# Nanobody substitutions against a Streptomyces cupin

The target was a cupin domain-containing protein from Streptomyces: MTTDIARLVQAQRFEPVGHHDVGPVHLFGGERYDGAVTVALSHYLPGGRADMSPVPAETLYLVLTGTLTLTDADGRTETLNTLDGARLTSGTPRSVENRTNLPASMLVIRPNPAAPNPAAPSAGTPDVRP

The starting nanobody, numbered sequentially along the chain: QVQLQESGGGLVQTGGSLRLSCKASGRTSNIQVMAWSRQAPGKQREFVASIRFGDGKTYYSGSVKGRFTVSRDNAKETVYLQMNDLKPEDSAVYYCAALGPRLSGDPNEKIAYWGRGTQVTVSS

A model of the two together, with the target as the first chain:
């Protein structure tokens, strides 16, 4: 079959480090996923947050419901309302917080490259190549 | 999987300097960013600095900008954190992280690996 359907009721949860009261699930991602792009759906409870950390790759945020505050490393904020989005280039530090009394949800979209190759050892370690 | 080893922590007086190192080994080809975070007792882990591998762009939290410098050895997967003008509030365990999409062959892996940390203590 050439069409892959993501069903939210079957989506696998995951728990990223530095996230508090955030419930992300893989819509297109997770084990055995081989597509070029991952899509996660993150649910933010009131007061939920992702701590300041660089994004691991170019990242698109798209708020589906509610309102989220995006904060950069200098403390500047942007308020993302429903259907607003943000593009963060690889390595851009950000935090995300639901500062409202209502739940919020957001898509997180990233590239999905091939699995990494075994790294060459550092100097002083034998170099073993497959 | 990616292994991270921090070094260079220790005790230093206010106003002093330390240089931390972090070496990444293992499956490093998808690493796009290496970063430093820190955690003081009773506080949440906070972002300190990061460096992007593709072009060397650096980022700093406001609390360390102008005092700390992150850098990378281009020949190795090693990053450094030069910490100058240290203050007691900089006392923390400093953690190195390697970030990127799909850092391992297991897609359920987190998009980041963290080291065990190195203690920095700044005395008055």
């Amino acid at each position: 079959m050439t069409t892959d359907i993501a069903r939210l009721v079957q989506a696998q949860r995951f728990e990223p480090v530095g996230h508090h009261d955030v419930g992300p699930v893989h819509l297109f991602g997770g084990e055995r996923y081989d597509g070029a792009v991952t899509v996660a759906l993150s649910h933010y409870l009131p007061g939920g947050r992702a701590d300041m950390s660089p994004v691991p790759a170019e990242t698109l945020y798209l708020v589906l419901t509610g309102t989220l505050t995006l904060t950069d490393a200098d403390g500047r904020t942007e308020t993302l309302n429903t259907l607003d989005g943000a593009r963060l280039t690889s390595g851009t530090p950000r935090s995300v917080e639901n500062r409202t009394n209502l739940p919020a949800s957001m898509l997180v979209i990233r590239p999905n490259p091939a699995a990494p190759n075994p790294a060459a050892p550092s100097a002083g370690t034998p170099d073993v190549r497959p | 999987q990616v292994q991270l080893q921090e070094s260079g922590g220790g005790l230093v007086q206010t106003g002093g300097s330390l240089r931390l190192s972090c070496k990444a080994s293992g499956r490093t080809s998808n690493i796009q960013v290496m970063a430093w975070s820190r955690q003081a007792p009773g506080k949440q882990r906070e972002f300190v600095a990061s460096i992007r591998f593709g072009d060397g762009k650096t980022y700093y939290s406001g609390s360390v900008k102008g005092r700390f410098t992150v850098s990378r050895d281009n020949a190795k997967e090693t990053v450094y954190l030069q910490m100058n003008d240290l203050k007691p509030e900089d006392s923390a365990v400093y953690y190195c992280a390697a970030l990127g999409p799909r850092l391992s062959g297991d897609p359920n892996e987190k998009i980041a690996y963290w080291g065990r940390g190195t203690q920095v203590t700044v005395s008055s």

All structures and binding effects described here were computed, not measured.

## Variant 1

R52F/P101L/N108K/K110P was built on the starting nanobody, the initial template. R52 had hydrogen-bonded to target T89 and S90, P101 touched target A57 and P113, N108 touched target G30, and K110 had no steady partner. Predicted binding was weaker. F52 and L101 kept surface contact, but the hydrogen bonds from position 52 vanished and K108 disengaged, so lost polar anchoring may have contributed.

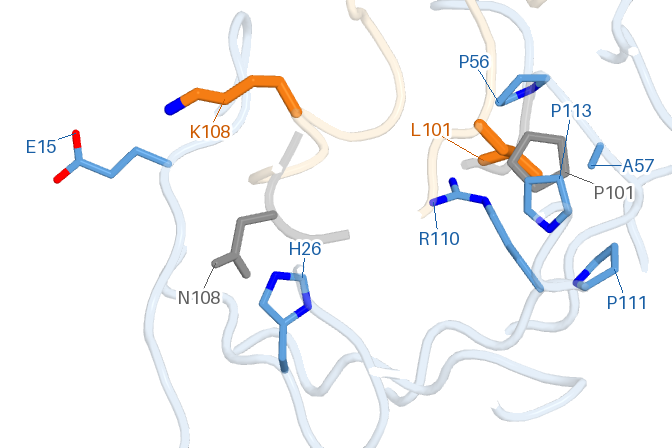
P101L and N108K with target P56, A57 and P113, old side chains in gray, new in orange and target residues in blue. Dashes in these pictures mark polar contacts in a single prediction; the text follows the consensus of the predictions, so the two can differ.

## Variant 2

N30G/L99F/P101I/R102S removed two hydrogen bonds, from N30 to the target's A114 backbone and from R102 to its P113 backbone. L99 had rested on target P54 and P56, and P101 on A57 and P113. The set was predicted to diminish binding sharply. F99 and I101 kept partial contact while G30 and S102 made none, plausibly loosening the hold on target P113–P116.

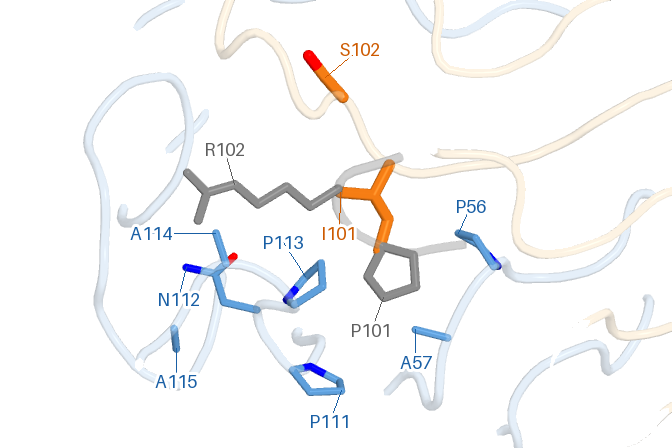
P101I and R102S with target A57 and P113–A115.

## Variant 3

G100V/R102L/P107V/K110H also changed R102, along with G100, which grazed target P56, P107, which lay against target E31, and the unengaged K110. It was computed to be strongly unfavorable. H110 reached target P56, but both valines lacked partners. Leucine cannot replace arginine's side-chain hydrogen bond, one possible cause among several.

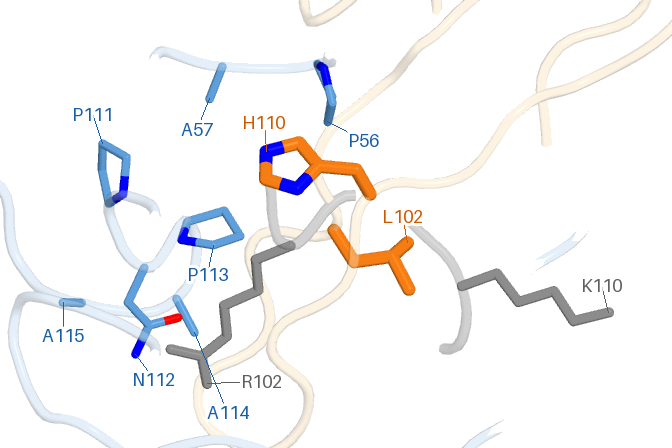
R102L and K110H with target P56 and P113–A115.

## Variant 4

S50Y enlarged a CDR2 serine lying against target P54. Predicted binding was much weaker, and the complex could not be modelled reliably. The aromatic ring probably did not fit the available space.

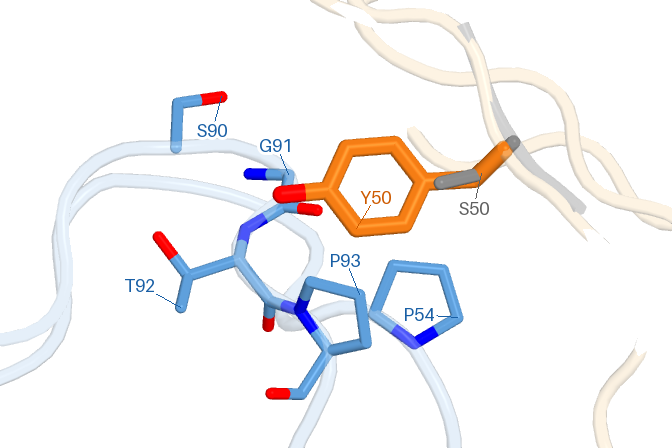
S50Y laid onto the template's pose, with target P54 and S90–P93.

## Variant 5

S29T/N30V/G105Y/P107H altered two CDR1 residues hydrogen-bonded to the target backbone, at N117 and A114. In CDR3, G105 had skimmed target A115 and P116, and P107 touched target E31. Predicted binding was essentially unchanged, and the template stayed. T29 and V30 disengaged, perhaps offset by Y105 settling against target A115 and P116 and H107 hydrogen-bonding to target E31.

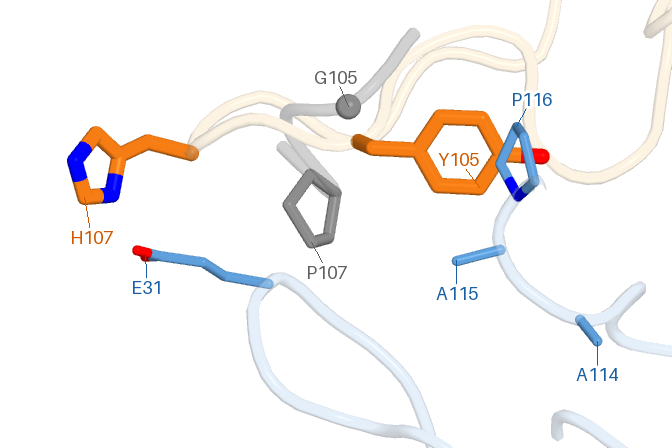
P107H and G105Y with target E31, A115 and P116, the old binder laid onto the new pose.

## Variant 6

N30S shortened the CDR1 residue that bonded to the target's A114 backbone and touched its P116. This was predicted to diminish binding. S30 held neither contact, and the nanobody moved, losing its bond from R102 to target P113. Asparagine's reach apparently helped here, although variant 5 suggested that other changes could compensate.

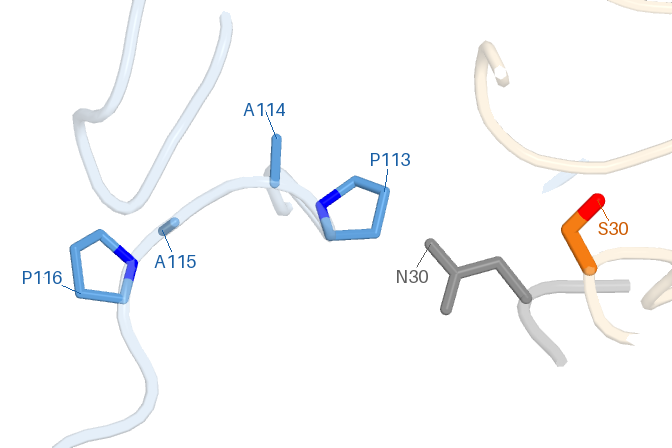
N30S with target P113–P116.

## Variant 7

L99Y/E109D/K110Y/A112E changed L99, which sat on target P54 and P56, and three CDR3 residues without steady contacts. The combination was predicted to boost binding and became the template.

In a shifted pose, Y99 kept both proline contacts. Y110 lay against target P56, A57, R110 and P113 and hydrogen-bonded to the P111 backbone. D109 bonded to the target's G30 backbone, and E112 met target V17. This broader CDR3 footprint probably outweighed the loss of binder N30's contacts, though no single substitution could be credited.

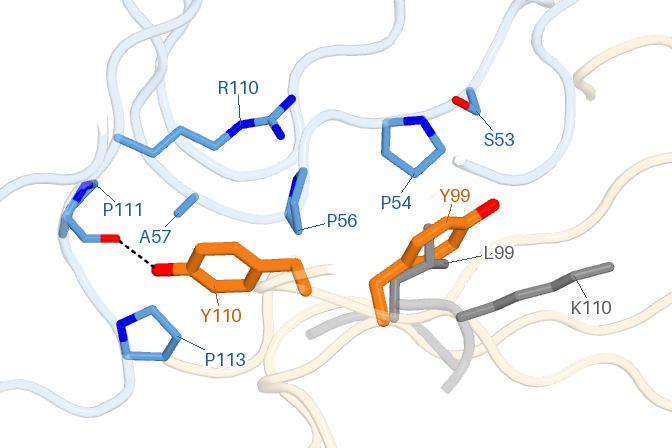
K110Y and L99Y with target P54, P56, R110 and P113, the old binder laid onto the new pose.

## Variant 8

Y110P replaced the tyrosine spanning target P56, A57, R110, P111 and P113. The substitution was computed to be unfavorable. P110 kept none of those contacts. Tyrosine likely suited this patch because its flat face can cover proline rings while it also forms a hydrogen bond; proline is short and constrains the loop.

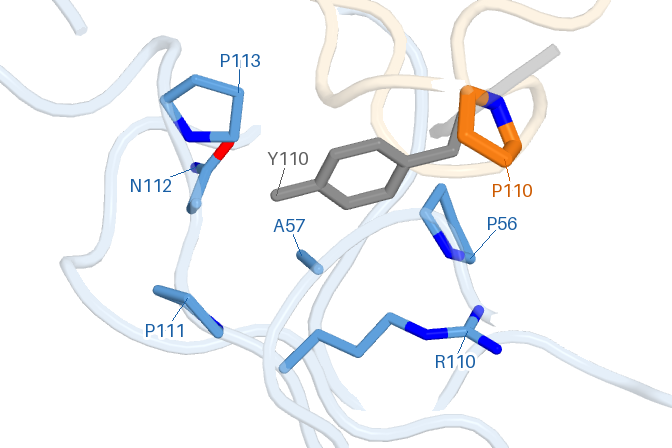
Y110P with target P56, A57 and R110–P113.

## Variant 9

Y99L/G105L/Y110P/E112R combined that substitution with changes at Y99, on target P54 and P56, G105, whose backbone bonded to target E31, and E112, against target V17. Predicted binding was far weaker. L99 retained both prolines, but L105 and P110 were unengaged and R112 made only glancing contact. Losing several links to target G30 and E31 may have compounded the loss of Y110.

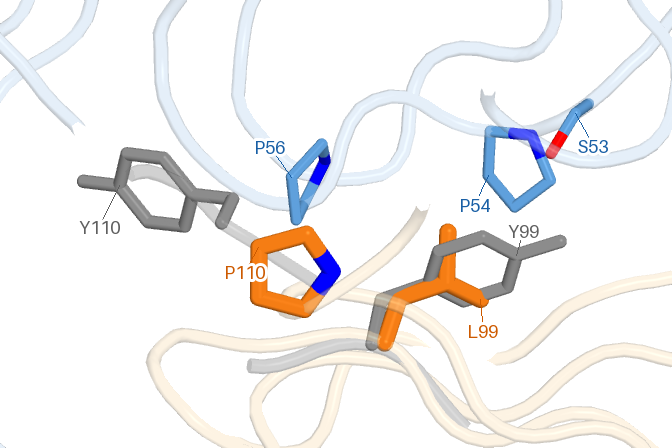
Y110P and Y99L with target S53, P54 and P56, the old binder laid onto the new pose.

## Variant 10

I111Y changed a CDR3 residue that had no steady target contact in the template. Predicted binding was stronger, and this became the new template. Y111 made no steady contact either, so the interface did not explain the gain; an effect on loop shape is possible.

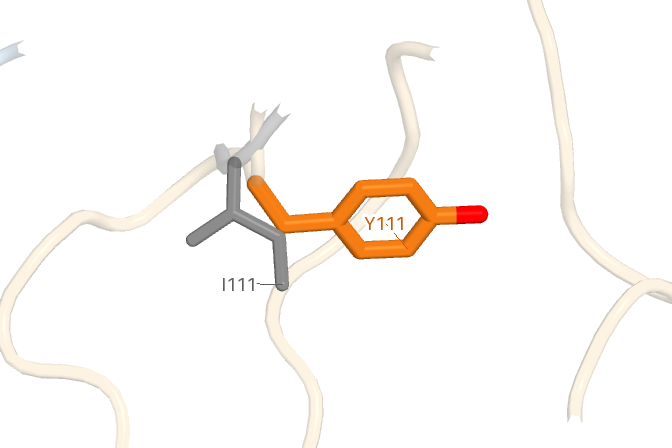
I111Y, with no target residue close enough to draw.

## Variant 11

Y99K exchanged the ring resting on target P54 for a flexible, charged chain. It was predicted to diminish binding greatly, and no dependable docking emerged. Burying a charge against a nonpolar proline was probably costly.

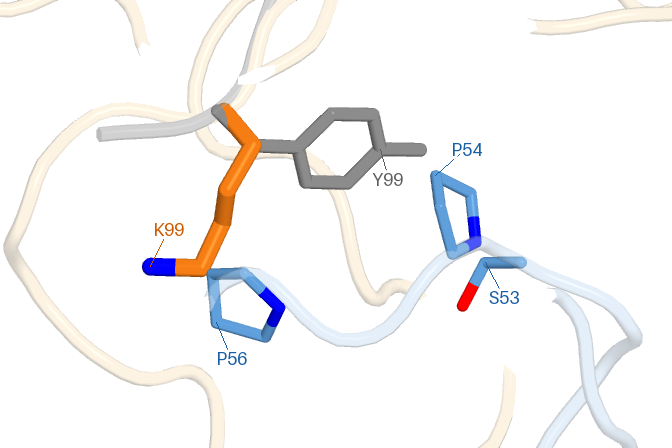
Y99K laid onto the template's pose, with target S53, P54 and P56.

## Variant 12

S50M put a long, flexible side chain where serine still touched target P54. This was computed to be highly unfavorable, leaving the binding mode uncertain. Flexibility apparently could not make up for added bulk.

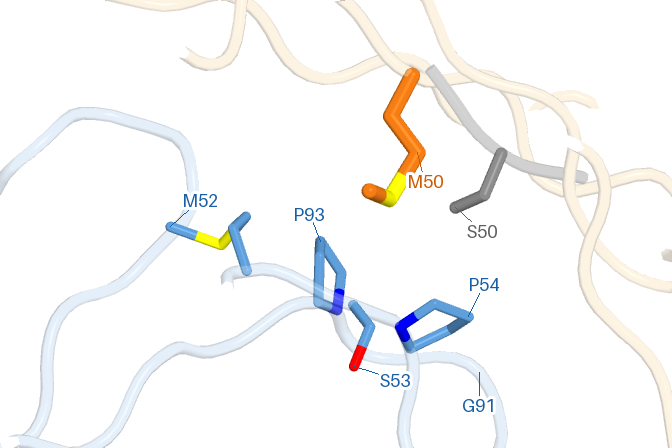
S50M with target M52–P54, G91 and P93.

## Variant 13

S50L placed a branched hydrophobic residue at the same contact with target P54. Predicted binding was much weaker, again without a credible complex. Tyrosine, methionine and leucine all exceed serine in size, suggesting a tight space, although its hydroxyl may also have mattered.

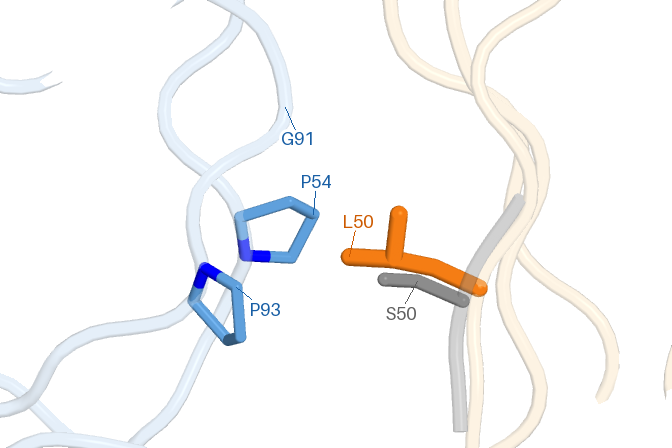
S50L with target P54, G91 and P93.

## Variant 14

R52P replaced the CDR2 arginine that touched target S90 and hydrogen-bonded to its backbone. The change was predicted to boost binding and was carried into the template.

P52 stayed against target S90 as the nanobody resettled. Q32 and S50 gained hydrogen bonds to the target backbone at P56 and G91, respectively, and V33 reached target P56, while A35 and F47 left target P54. A compact, rigid residue may have allowed a fit worth more than arginine's bond.

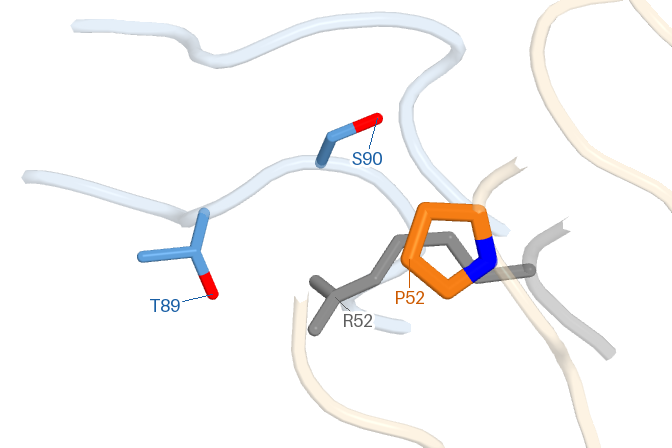
R52P with target T89 and S90.

## Variant 15

P52F swapped that proline, resting on target S90, for an aromatic ring. Predicted binding was weaker. F52 touched target S90 and G91, but Q32 and V33 lost their hold on target P56 as some older contacts returned. Like arginine, phenylalanine may have been too bulky for the arrangement proline allowed.

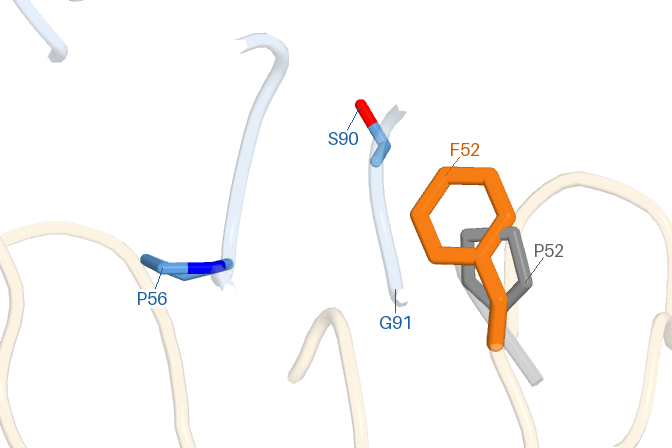
P52F with target P56, S90 and G91.

## Variant 16

G105Y added a ring to a CDR3 glycine that only brushed target E31. It was computed to be unfavorable. Y105 gained no real contact, and Y110 lost target P113, perhaps because the loop rearranged. Unlike in variant 5, on an earlier template, this tyrosine found no surface to cover.

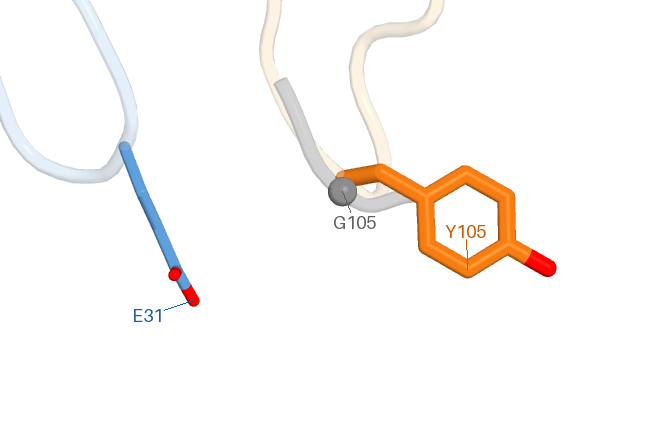
G105Y with target E31.

## Variant 17

V33F/Y59E/Y99R/D106E altered four interface residues. V33 had touched target P54, P56 and G91; Y59 covered target G91–P93 and hydrogen-bonded to T89 and T92; Y99 lay on target P54; and D106 bonded to target H26. The set was predicted to diminish binding severely.

F33 added target V55, and R99 bonded to target S53 and the P54 backbone. However, E59 kept only target P93 and E106 disengaged. These losses, or the new charges near prolines, probably outweighed the added contacts.

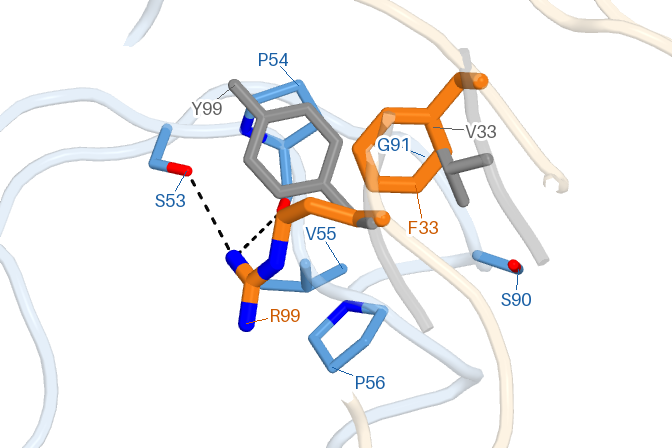
V33F and Y99R with target S53–P56, S90 and G91.

## What the target wants from a binder

The best design was variant 14, carrying R52P/L99Y/E109D/K110Y/I111Y/A112E, with a confidently modelled interface and far stronger predicted binding than the start: QVQLQESGGGLVQTGGSLRLSCKASGRTSNIQVMAWSRQAPGKQREFVASIPFGDGKTYYSGSVKGRFTVSRDNAKETVYLQMNDLKPEDSAVYYCAAYGPRLSGDPNDYYEYWGRGTQVTVSS

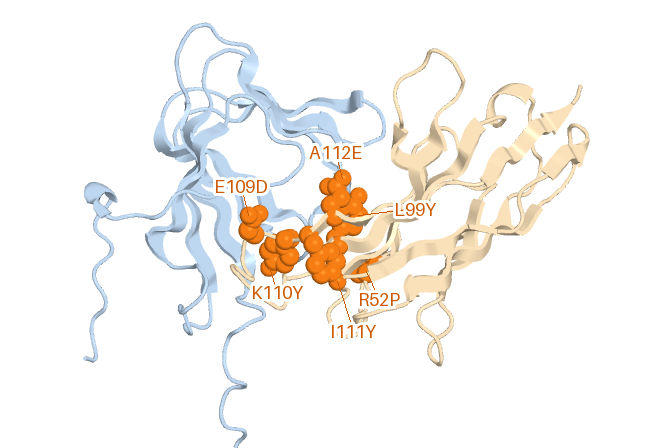
The final complex, target in pale blue and nanobody in pale orange, with side chains that differ from the start as orange spheres.

The predictions favored uncharged surfaces over the target's prolines: binder V33 and Y99 at P54, Y110 at P56 and P113, and Y59 along G91–P93, where it also hydrogen-bonded to target T89 and T92. Beside the target's S90–G91 turn they favored small residues, with P52 against S90 and S50 bonded to the G91 backbone.

Polar side chains completed the modelled interface. Binder Q32 bonded to the target's P56 backbone, D106 to its H26, and N108 to its G30 and N112, while D109 and E112 touched target F14 and V17. These preferences, like those at binder 33 and 59, were never tested singly. Y111 was favored without a clear structural reason.

In the binder, the predictions argued against bulk at 50 and 52, lysine at 99, proline at 110 and, in the final template, tyrosine at 105.